Student: A methionine on one of the target's helices sits amid the site this nanobody covers. The target is a pentatricopeptide repeat-containing protein from fabids, possibly just one domain.

Target: MKSVYDLEPNIKHYGCMIDLLGRAGQLEEAEELVRSMPMRADIVIWGTLLAACRTHGNVEIGERAARSLAALEPSHGGSRVLLSNIYADAGRWEDVSVVRRVMQSQKTNRMPGCSGFVR

Starting nanobody: QVQLQESGGGLVQSGGSLRLSCAASRNVFSFLLMGWYRQAPGNQRELVASIFSDGNTSYVDSVKGRFTISRDIAENTVYLQMNSLNPEDTAVYYCKGWMLERDLIQTYWGKGTQVTVSS

Folding the sequences together gives this model.
């Protein structure tokens, strides 16, 4: 049988809706659903929204999603890597430089499991 | 054009019951997700109950065990059965539907129905 983490099967249904909305580029509706769903969004759902923001070039929603993901996972640098990629894709090189300086100054010497996002 | 129309609101004593109806101009089983939101004065709308196209339901904690969302194909209607009502349930209740049309997810709102629970 499934683990304790599968006691909330409807979070997976909301995850599917977020993914569908994100792939369609309907990022405002996706963010609204994440915030209104009747259980707390997890790292996977915020990450799905953030990745869709990268794909569709939505910096404003991407910044908010990255902030929410970082609140759940403050010591993990994955949200900052995705955010810097959003800025780079948008040609916002000043913002890329700021995010990279923050990542370097925190002495997170290794990015575990994030090799594909950091050069 | 998809239309949603709520009915069934009204004034009820604390501990009482109401059943809200959301009549749809399209087959209610064709929505990816249908939900009931509520909004009390001065508050943001909150999603309190939802039903996915496969019949899975979810509820916020404050209404679990008291509210039941359901669908009826013959009436082409989504219901919200509200039992054991208390004054904190007082709000305008809105029906919302998500439908996939071509490459986009279209969303539709009803106009709302007032529920007032007296102490």
């Amino acid at each position: 049988m499934k683990s304790v983490y599968d006691l909330e099967p409807n979070i997976k249904h909301y995850g599917c809706m977020i993914d569908l909305l994100g792939r369609a580029g309907q990022l405002e509706e996706a963010e609204e659903l994440v915030r209104s769903m009747p259980m707390r969004a997890d790292i996977v759902i915020w990450g799905t929204l953030l990745a869709a923001c990268r794909t569709h070039g939505n910096v404003e929603i991407g910044e908010r999603a990255a902030r929410s993901l970082a609140a759940l996972e403050p010591s993990h640098g994955g949200s900052r890597v995705l955010l810097s990629n959003i800025y780079a894709d948008a040609g916002r090189w000043e913002d890329v430089s700021v995010v990279r300086r923050v990542m370097q100054s925190q002495k997170t010497n290794r990015m575990p499991g994030c090799s594909g996002f950091v050069r | 054009q998809v239309q949603l129309q709520e009915s069934g609101g009204g004034l009820v004593q604390s501990g009482g019951s109401l059943r809200l109806s959301c009549a749809a101009s399209r087959n209610v089983f064709s929505f990816l997700l249908m939900g009931w939101y509520r909004q009390a004065p001065g508050n943001q709308r909150e999603l309190v109950a939802s039903i996915f196209s496969d019949g899975n339901t979810s509820y916020v904690d404050s209404v679990k065990g008291r509210f039941t969302i359901s669908r009826d194909i013959a009436e082409n209607t989504v219901y919200l059965q509200m039992n054991s009502l208390n004054p904190e349930d007082t709000a305008v209740y809105y029906c919302k539907g998500w439908m996939l049309e071509r490459d986009l997810i279209q969303t539709y709102w009803g106009k709302g129905t007032q529920v007032t629970v007296s102490s």

What surrounds that methionine?

Tutor: It is Met17, with the target's Asn10, His13 and Tyr14 to one side and Leu20, Leu21 and Glu29 to the other. Numbering runs sequentially along each chain, with no antibody scheme. Every structure and outcome here is a model's prediction, and no binding has been measured. Each mutant is compared with the best design so far, the reference, and every swap is in the binder.

Student: Is a mutant with Phe52 to Tyr and Asn56 to Gly, both in CDR2, better, worse or tied?

Tutor: Worse, by prediction. Phe52 packs against the target's His13, Tyr14 and Met17, and Asn56 hydrogen-bonds to His13. The mutant has no reliable pose, so either the added hydroxyl or the missing amide could be responsible.

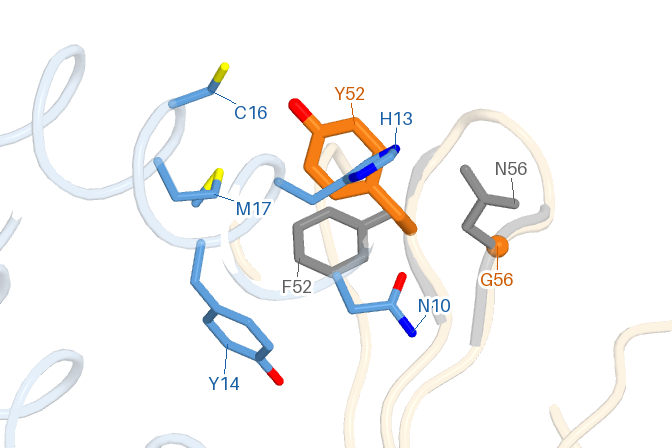
Phe52 to Tyr and Asn56 to Gly, overlaid on the reference pose, with old side chains gray, new ones orange and target residues, including His13, Tyr14 and Met17, blue. Dashes in these pictures mark polar contacts in a single prediction; the description keeps to bonds found in a majority of the models.

Student: How does binding respond to Phe52 to Thr with Tyr59 to His, also in CDR2?

Tutor: Predicted binding decreases, and the model cannot place the binder with confidence. Tyr59 only grazes the target's Pro38, so I suspect the loss of Phe52's broad ring, which threonine is too small to replace.

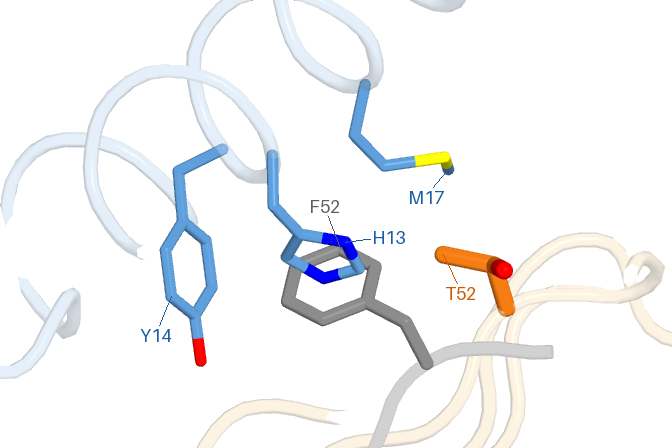
Phe52 to Thr beside the target's His13, Tyr14 and Met17.

Student: Do Leu32 to Val in CDR1 and Phe52 to Trp favor the complex?

Tutor: They are predicted to disfavor it. Both original residues rest on the target's Met17, and the mutant finds no dependable pose. Valine may fall short, or tryptophan may crowd the site.

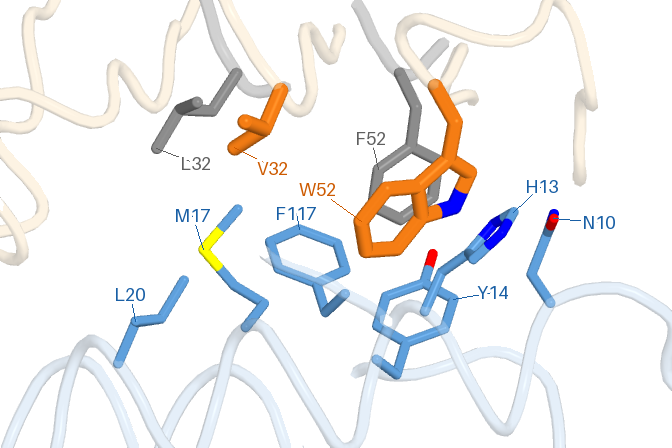
Leu32 to Val and Phe52 to Trp near the target's His13, Tyr14, Met17 and Leu20.

Student: Is affinity enhanced by Leu32 to Gly with Ser50 to Asp in CDR2?

Tutor: No, computed affinity is diminished, and the pose is uncertain. Glycine removes a side chain from the target's Met17, while aspartate puts a charge where serine hydrogen-bonds to the target's Tyr14. Either could be costly.

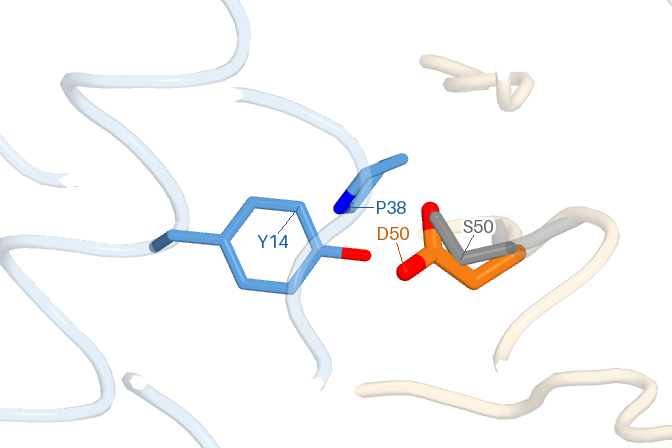
Ser50 to Asp, overlaid on the reference pose, by the target's Tyr14 and Pro38.

Student: Does Ile105 to Tyr, in CDR3, hold the target more tightly?

Tutor: Seemingly not; the modelled grip loosens. Ile105 lies against the target's Leu20 and Leu21, and its backbone hydrogen-bonds to Gln26. With tyrosine, no convincing pose emerges. This swap comes alone, and suggests that the leucine patch suits a compact aliphatic group over a long ring.

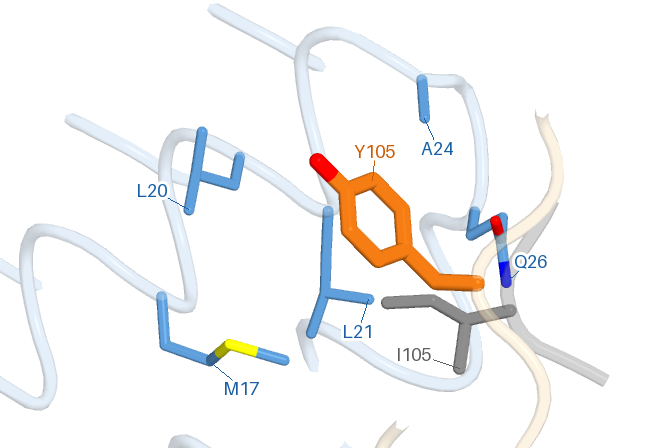
Ile105 to Tyr among the target's Met17, Leu20, Leu21, Ala24 and Gln26.

Student: Which way does Thr107 to Ile, in CDR3, shift affinity?

Tutor: Upward, by prediction, so this becomes the reference. Both residues pack on the target's Glu29, and isoleucine may cover the carbon stretch of that side chain better. The contacts don't really explain the gain, since binder Val60 loses target Pro38 and binder Ile105 loses target Leu20.

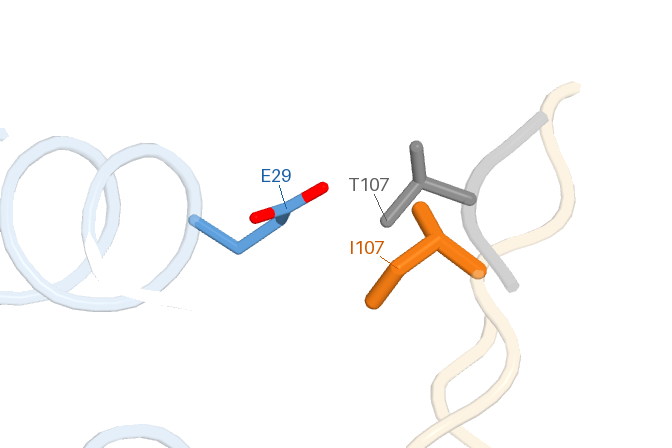
Thr107 to Ile against the target's Glu29.

Student: How would you rate Leu32 to Phe with Asp103 to Pro in CDR3?

Tutor: Worse, in the model. Phenylalanine only brushes the target's Met17, where leucine packs against it. Position 103 skims the target's Ala24 either way, and binder Val60 regains Pro38. Poorer packing at 32 is plausible, but proline could also strain the loop.

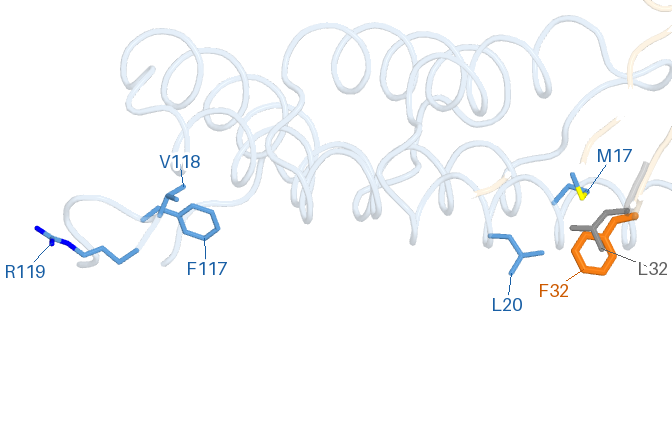
Leu32 to Phe near the target's Met17 and Leu20.

Student: What happens to binding with Ser58 to Tyr and Tyr59 to Phe in CDR2?

Tutor: It is predicted to decrease sharply, with no trustworthy pose. In the reference, Ser58 hydrogen-bonds to the target's Asn10, while Tyr59 hardly reaches Pro38. A bulky ring replacing that small serine seems the likelier problem.

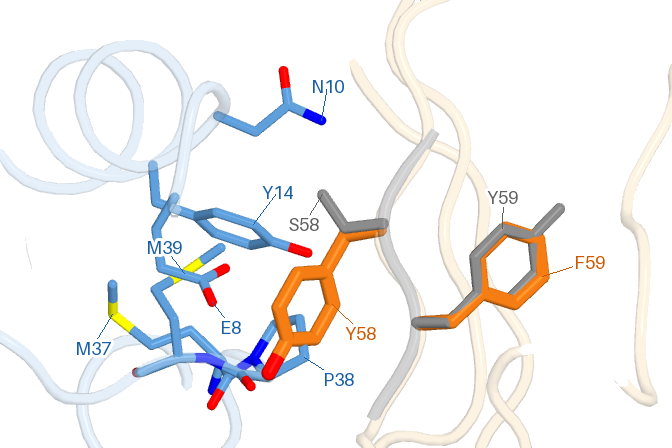
Ser58 to Tyr and Tyr59 to Phe, overlaid on the reference pose, near the target's Asn10, Tyr14 and Pro38.

Student: Is the complex favored by Ser58 to Ala with Ile105 to Val?

Tutor: Favored, the model says, and both swaps enter the reference. Alanine packs on the target's Asn10 in place of the hydrogen bond. Valine keeps the target's Leu21 and the backbone bond to Gln26, and recovers Leu20. Binder Val60 returns to target Pro38, though binder Asn56 loses its bond to His13. Small nonpolar groups appear to fit, but this pair cannot separate their contributions.

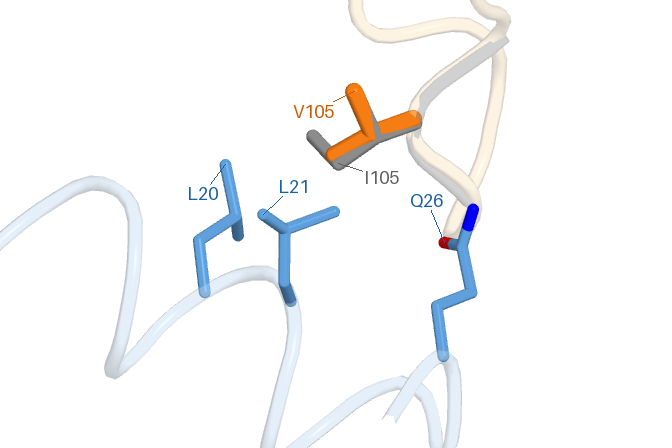
Ile105 to Val by the target's Leu20, Leu21 and Gln26.

Student: Do Trp98 to Tyr and Leu100 to Arg, in CDR3, enhance affinity?

Tutor: Yes, predicted affinity is enhanced, and both are carried forward. Trp98 packs on the target's Met17 and Leu33. Tyrosine keeps Met17 and trades Leu33 for packing and a hydrogen bond with Glu29. Arginine reaches the target's Leu20, presumably with its long carbon chain, where Leu100 has no lasting contact.

Elsewhere, the binder's framework Leu47 moves from target Tyr14 to Met37 and Pro38, binder Asn56 regains its His13 bond, and binder Lys96 loses a salt bridge to target Glu32. Neither swap can claim the gain alone.

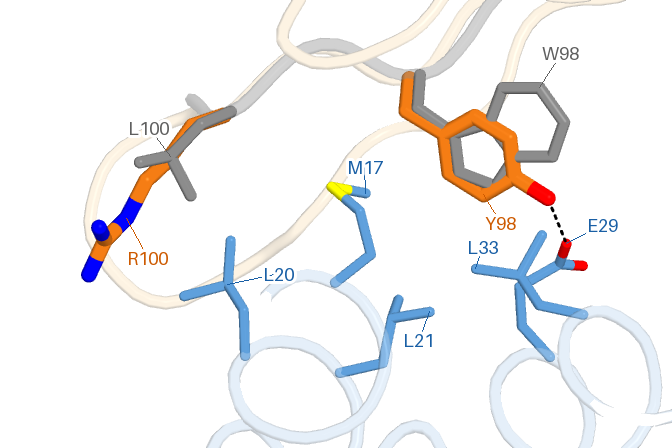
Trp98 to Tyr and Leu100 to Arg near the target's Met17, Leu20, Glu29 and Leu33.

Student: Does the grip tighten with Leu32 to Trp and, in CDR3, Leu104 to Thr?

Tutor: Seemingly not; the predicted grip loosens greatly. Tryptophan keeps the target's Met17 and adds Leu20, while position 104 stays at the fringe of Ala24 and Gln26. The contacts don't account for the drop, though such a large ring may fit awkwardly.

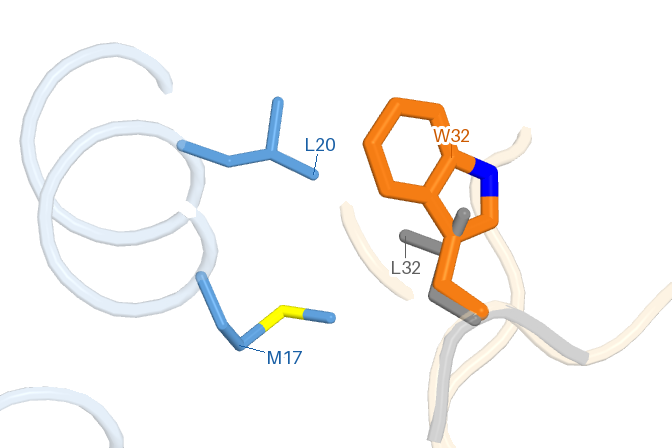
Leu32 to Trp beside the target's Met17 and Leu20.

Student: Where does affinity go with Phe29 to Ser in CDR1 and Asn56 to Gly?

Tutor: In neither direction; it is computed to be about unchanged, so the reference stays. Position 29 has no regular target contact either way. Glycine gives up the packing and hydrogen bond with the target's His13 and just grazes Asn10, which binder Phe52 now packs against. Asn56 looks dispensable here, casting suspicion on Phe52 to Tyr in the first mutant.

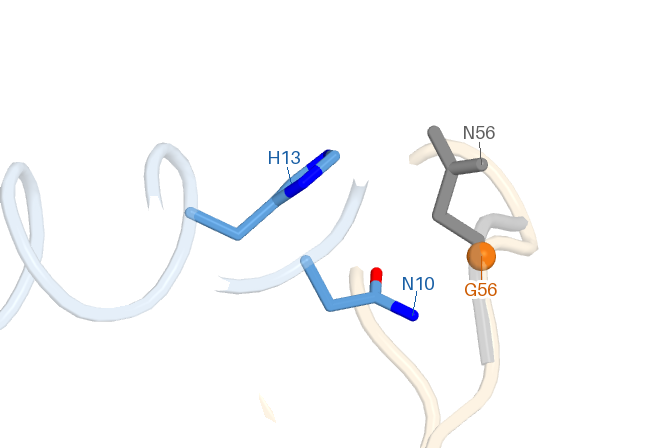
Asn56 to Gly near the target's Asn10 and His13.

Student: What is the verdict on Leu32 to Phe with Val105 to Tyr?

Tutor: Far worse, as predicted. Phe32 adds the target's Leu20 to its Met17 contact, Tyr105 adds Met17 to valine's contacts, and binder Leu104 settles on Gln26. But binder Arg100 loses Leu20, Leu47 loses target Ser36, and Asn56 loses its His13 bond. Two rings competing for one patch may displace their neighbors.

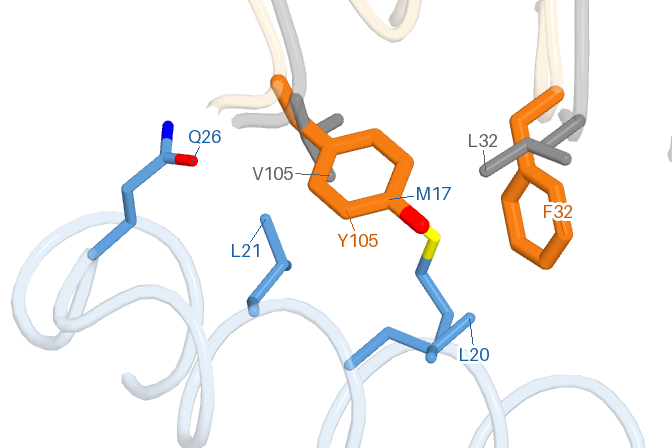
Leu32 to Phe and Val105 to Tyr around the target's Met17, Leu20, Leu21 and Gln26.

Student: And the effect on binding of Tyr98 to Asn with Val105 to Tyr?

Tutor: A large predicted decrease, without a credible pose. Asparagine is probably too short to span the target's Met17 and Glu29 as Tyr98 does. But tyrosine at 105 is unfavorable even alone, so the cost at 98 is unclear.

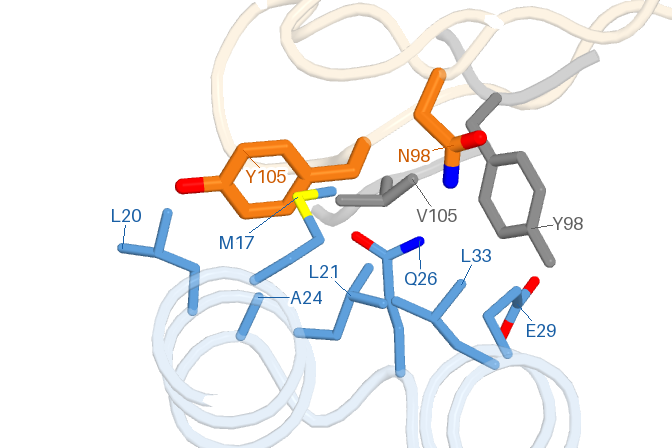
Tyr98 to Asn and Val105 to Tyr near the target's Met17, Leu20, Leu21 and Glu29.

Student: Does Val105 to Ile by itself favor the complex?

Tutor: Modelled complex formation is essentially unaffected, and valine stays. Isoleucine keeps the target's Leu21 and the backbone bond to Gln26, though both it and binder Arg100 lose Leu20. Either branched residue serves, hinting that the earlier paired gain owes more to Ser58 to Ala.

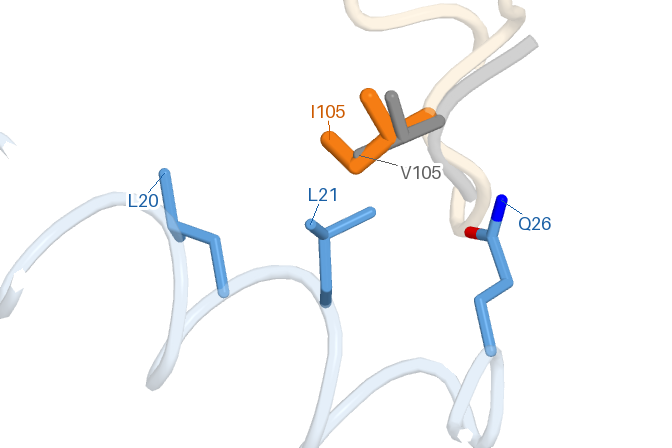
Val105 to Ile by the target's Leu20, Leu21 and Gln26.

Student: Is affinity enhanced by the binder's Leu33 to Glu, in CDR1, with Arg100 to Val?

Tutor: No, expected affinity is diminished. Glutamate keeps the target's Met17 but loses the target's Leu33, and valine scarcely reaches Leu20. Binder Leu47 trades target Met37 for Tyr14, while binder Phe52 gains Met17 and Ala58 gains Tyr14. A charge on nonpolar surface, or the shorter reach at 100, may outweigh those additions.

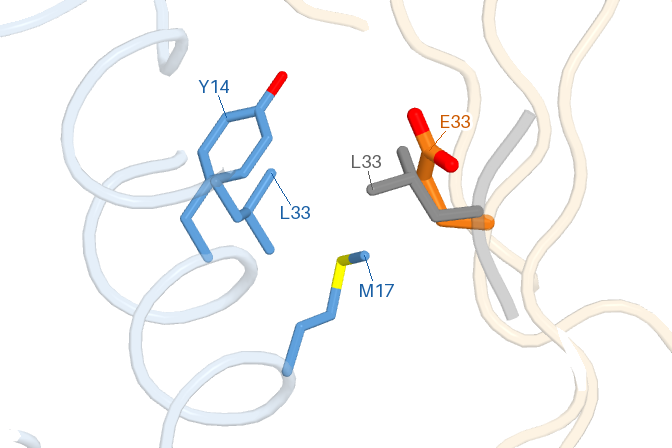
Binder Leu33 to Glu near the target's Tyr14, Met17 and Leu33.

Student: Does Asp54 to Tyr in CDR2, with Ile107 to Thr, give a tighter hold?

Tutor: Seemingly not; the computed hold weakens. Tyrosine still packs on the target's His13 but lacks aspartate's hydrogen bond. Threonine still meets the target's Glu29, yet it undoes an earlier gain, which might explain the result by itself.

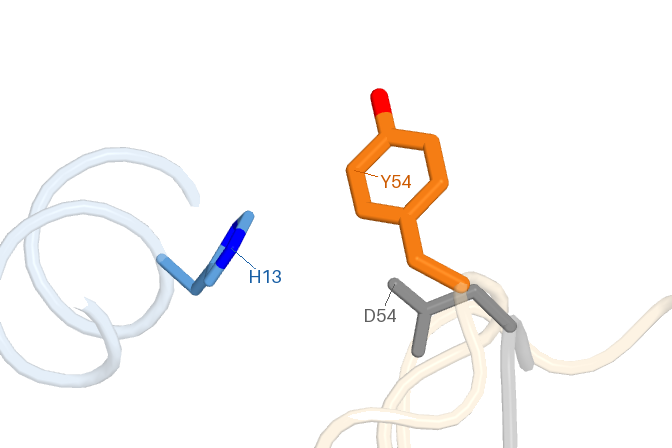
Asp54 to Tyr beside the target's His13.

Student: In which direction does Leu104 to Arg move affinity?

Tutor: Neither; predicted affinity is about the same, and leucine stays. Arginine packs on the target's Gln26, whereas leucine only skims Ala24 and Gln26. An extra contact at this edge apparently adds little.

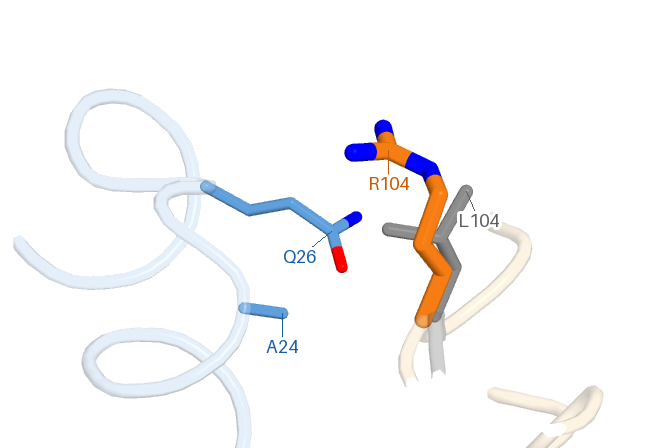
Leu104 to Arg near the target's Ala24 and Gln26.

Student: Which design comes out best overall?

Tutor: The one carrying Ser58 to Ala, Trp98 to Tyr, Leu100 to Arg, Ile105 to Val and Thr107 to Ile. It is predicted to be far better than the start, with moderate confidence in its interface.

Final nanobody: QVQLQESGGGLVQSGGSLRLSCAASRNVFSFLLMGWYRQAPGNQRELVASIFSDGNTAYVDSVKGRFTISRDIAENTVYLQMNSLNPEDTAVYYCKGYMRERDLVQIYWGKGTQVTVSS

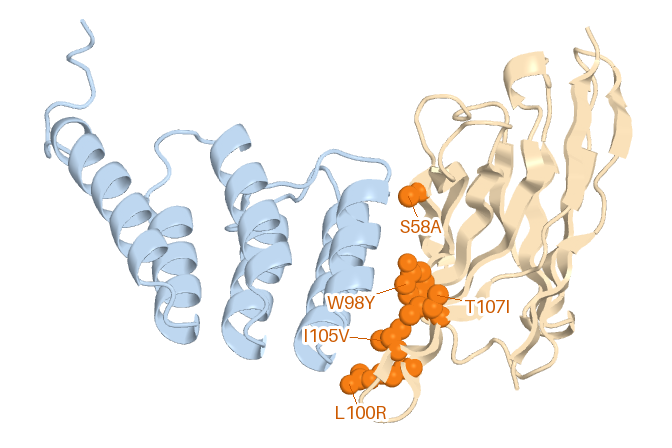
The whole final complex, with the target pale blue, the binder pale orange and side chains that differ from the start as orange spheres.

Student: So what does this target want from a binder?

Tutor: The predictions favor close nonpolar packing around its Met17, Leu20 and Leu21, supplied by the binder's Leu32, Leu33, Tyr98, the long chain of Arg100, and valine or isoleucine at 105. At the target's Glu29, they favor isoleucine over threonine at binder position 107, alongside Tyr98's hydrogen bond and Lys96's salt bridge. On the other flank, they favor keeping binder Phe52 against target His13 and Tyr14, with hydrogen bonds from Asp54 and Ser50, and a small residue such as alanine at 58 facing target Asn10. Binder positions 29, 56 and 104 look more forgiving.

The clearest thing to avoid is tyrosine at 105. Replacing Leu32 or Phe52, adding bulk at 58, and putting an acid at 33 or 50 also fare poorly in the predictions, though only ever in paired swaps.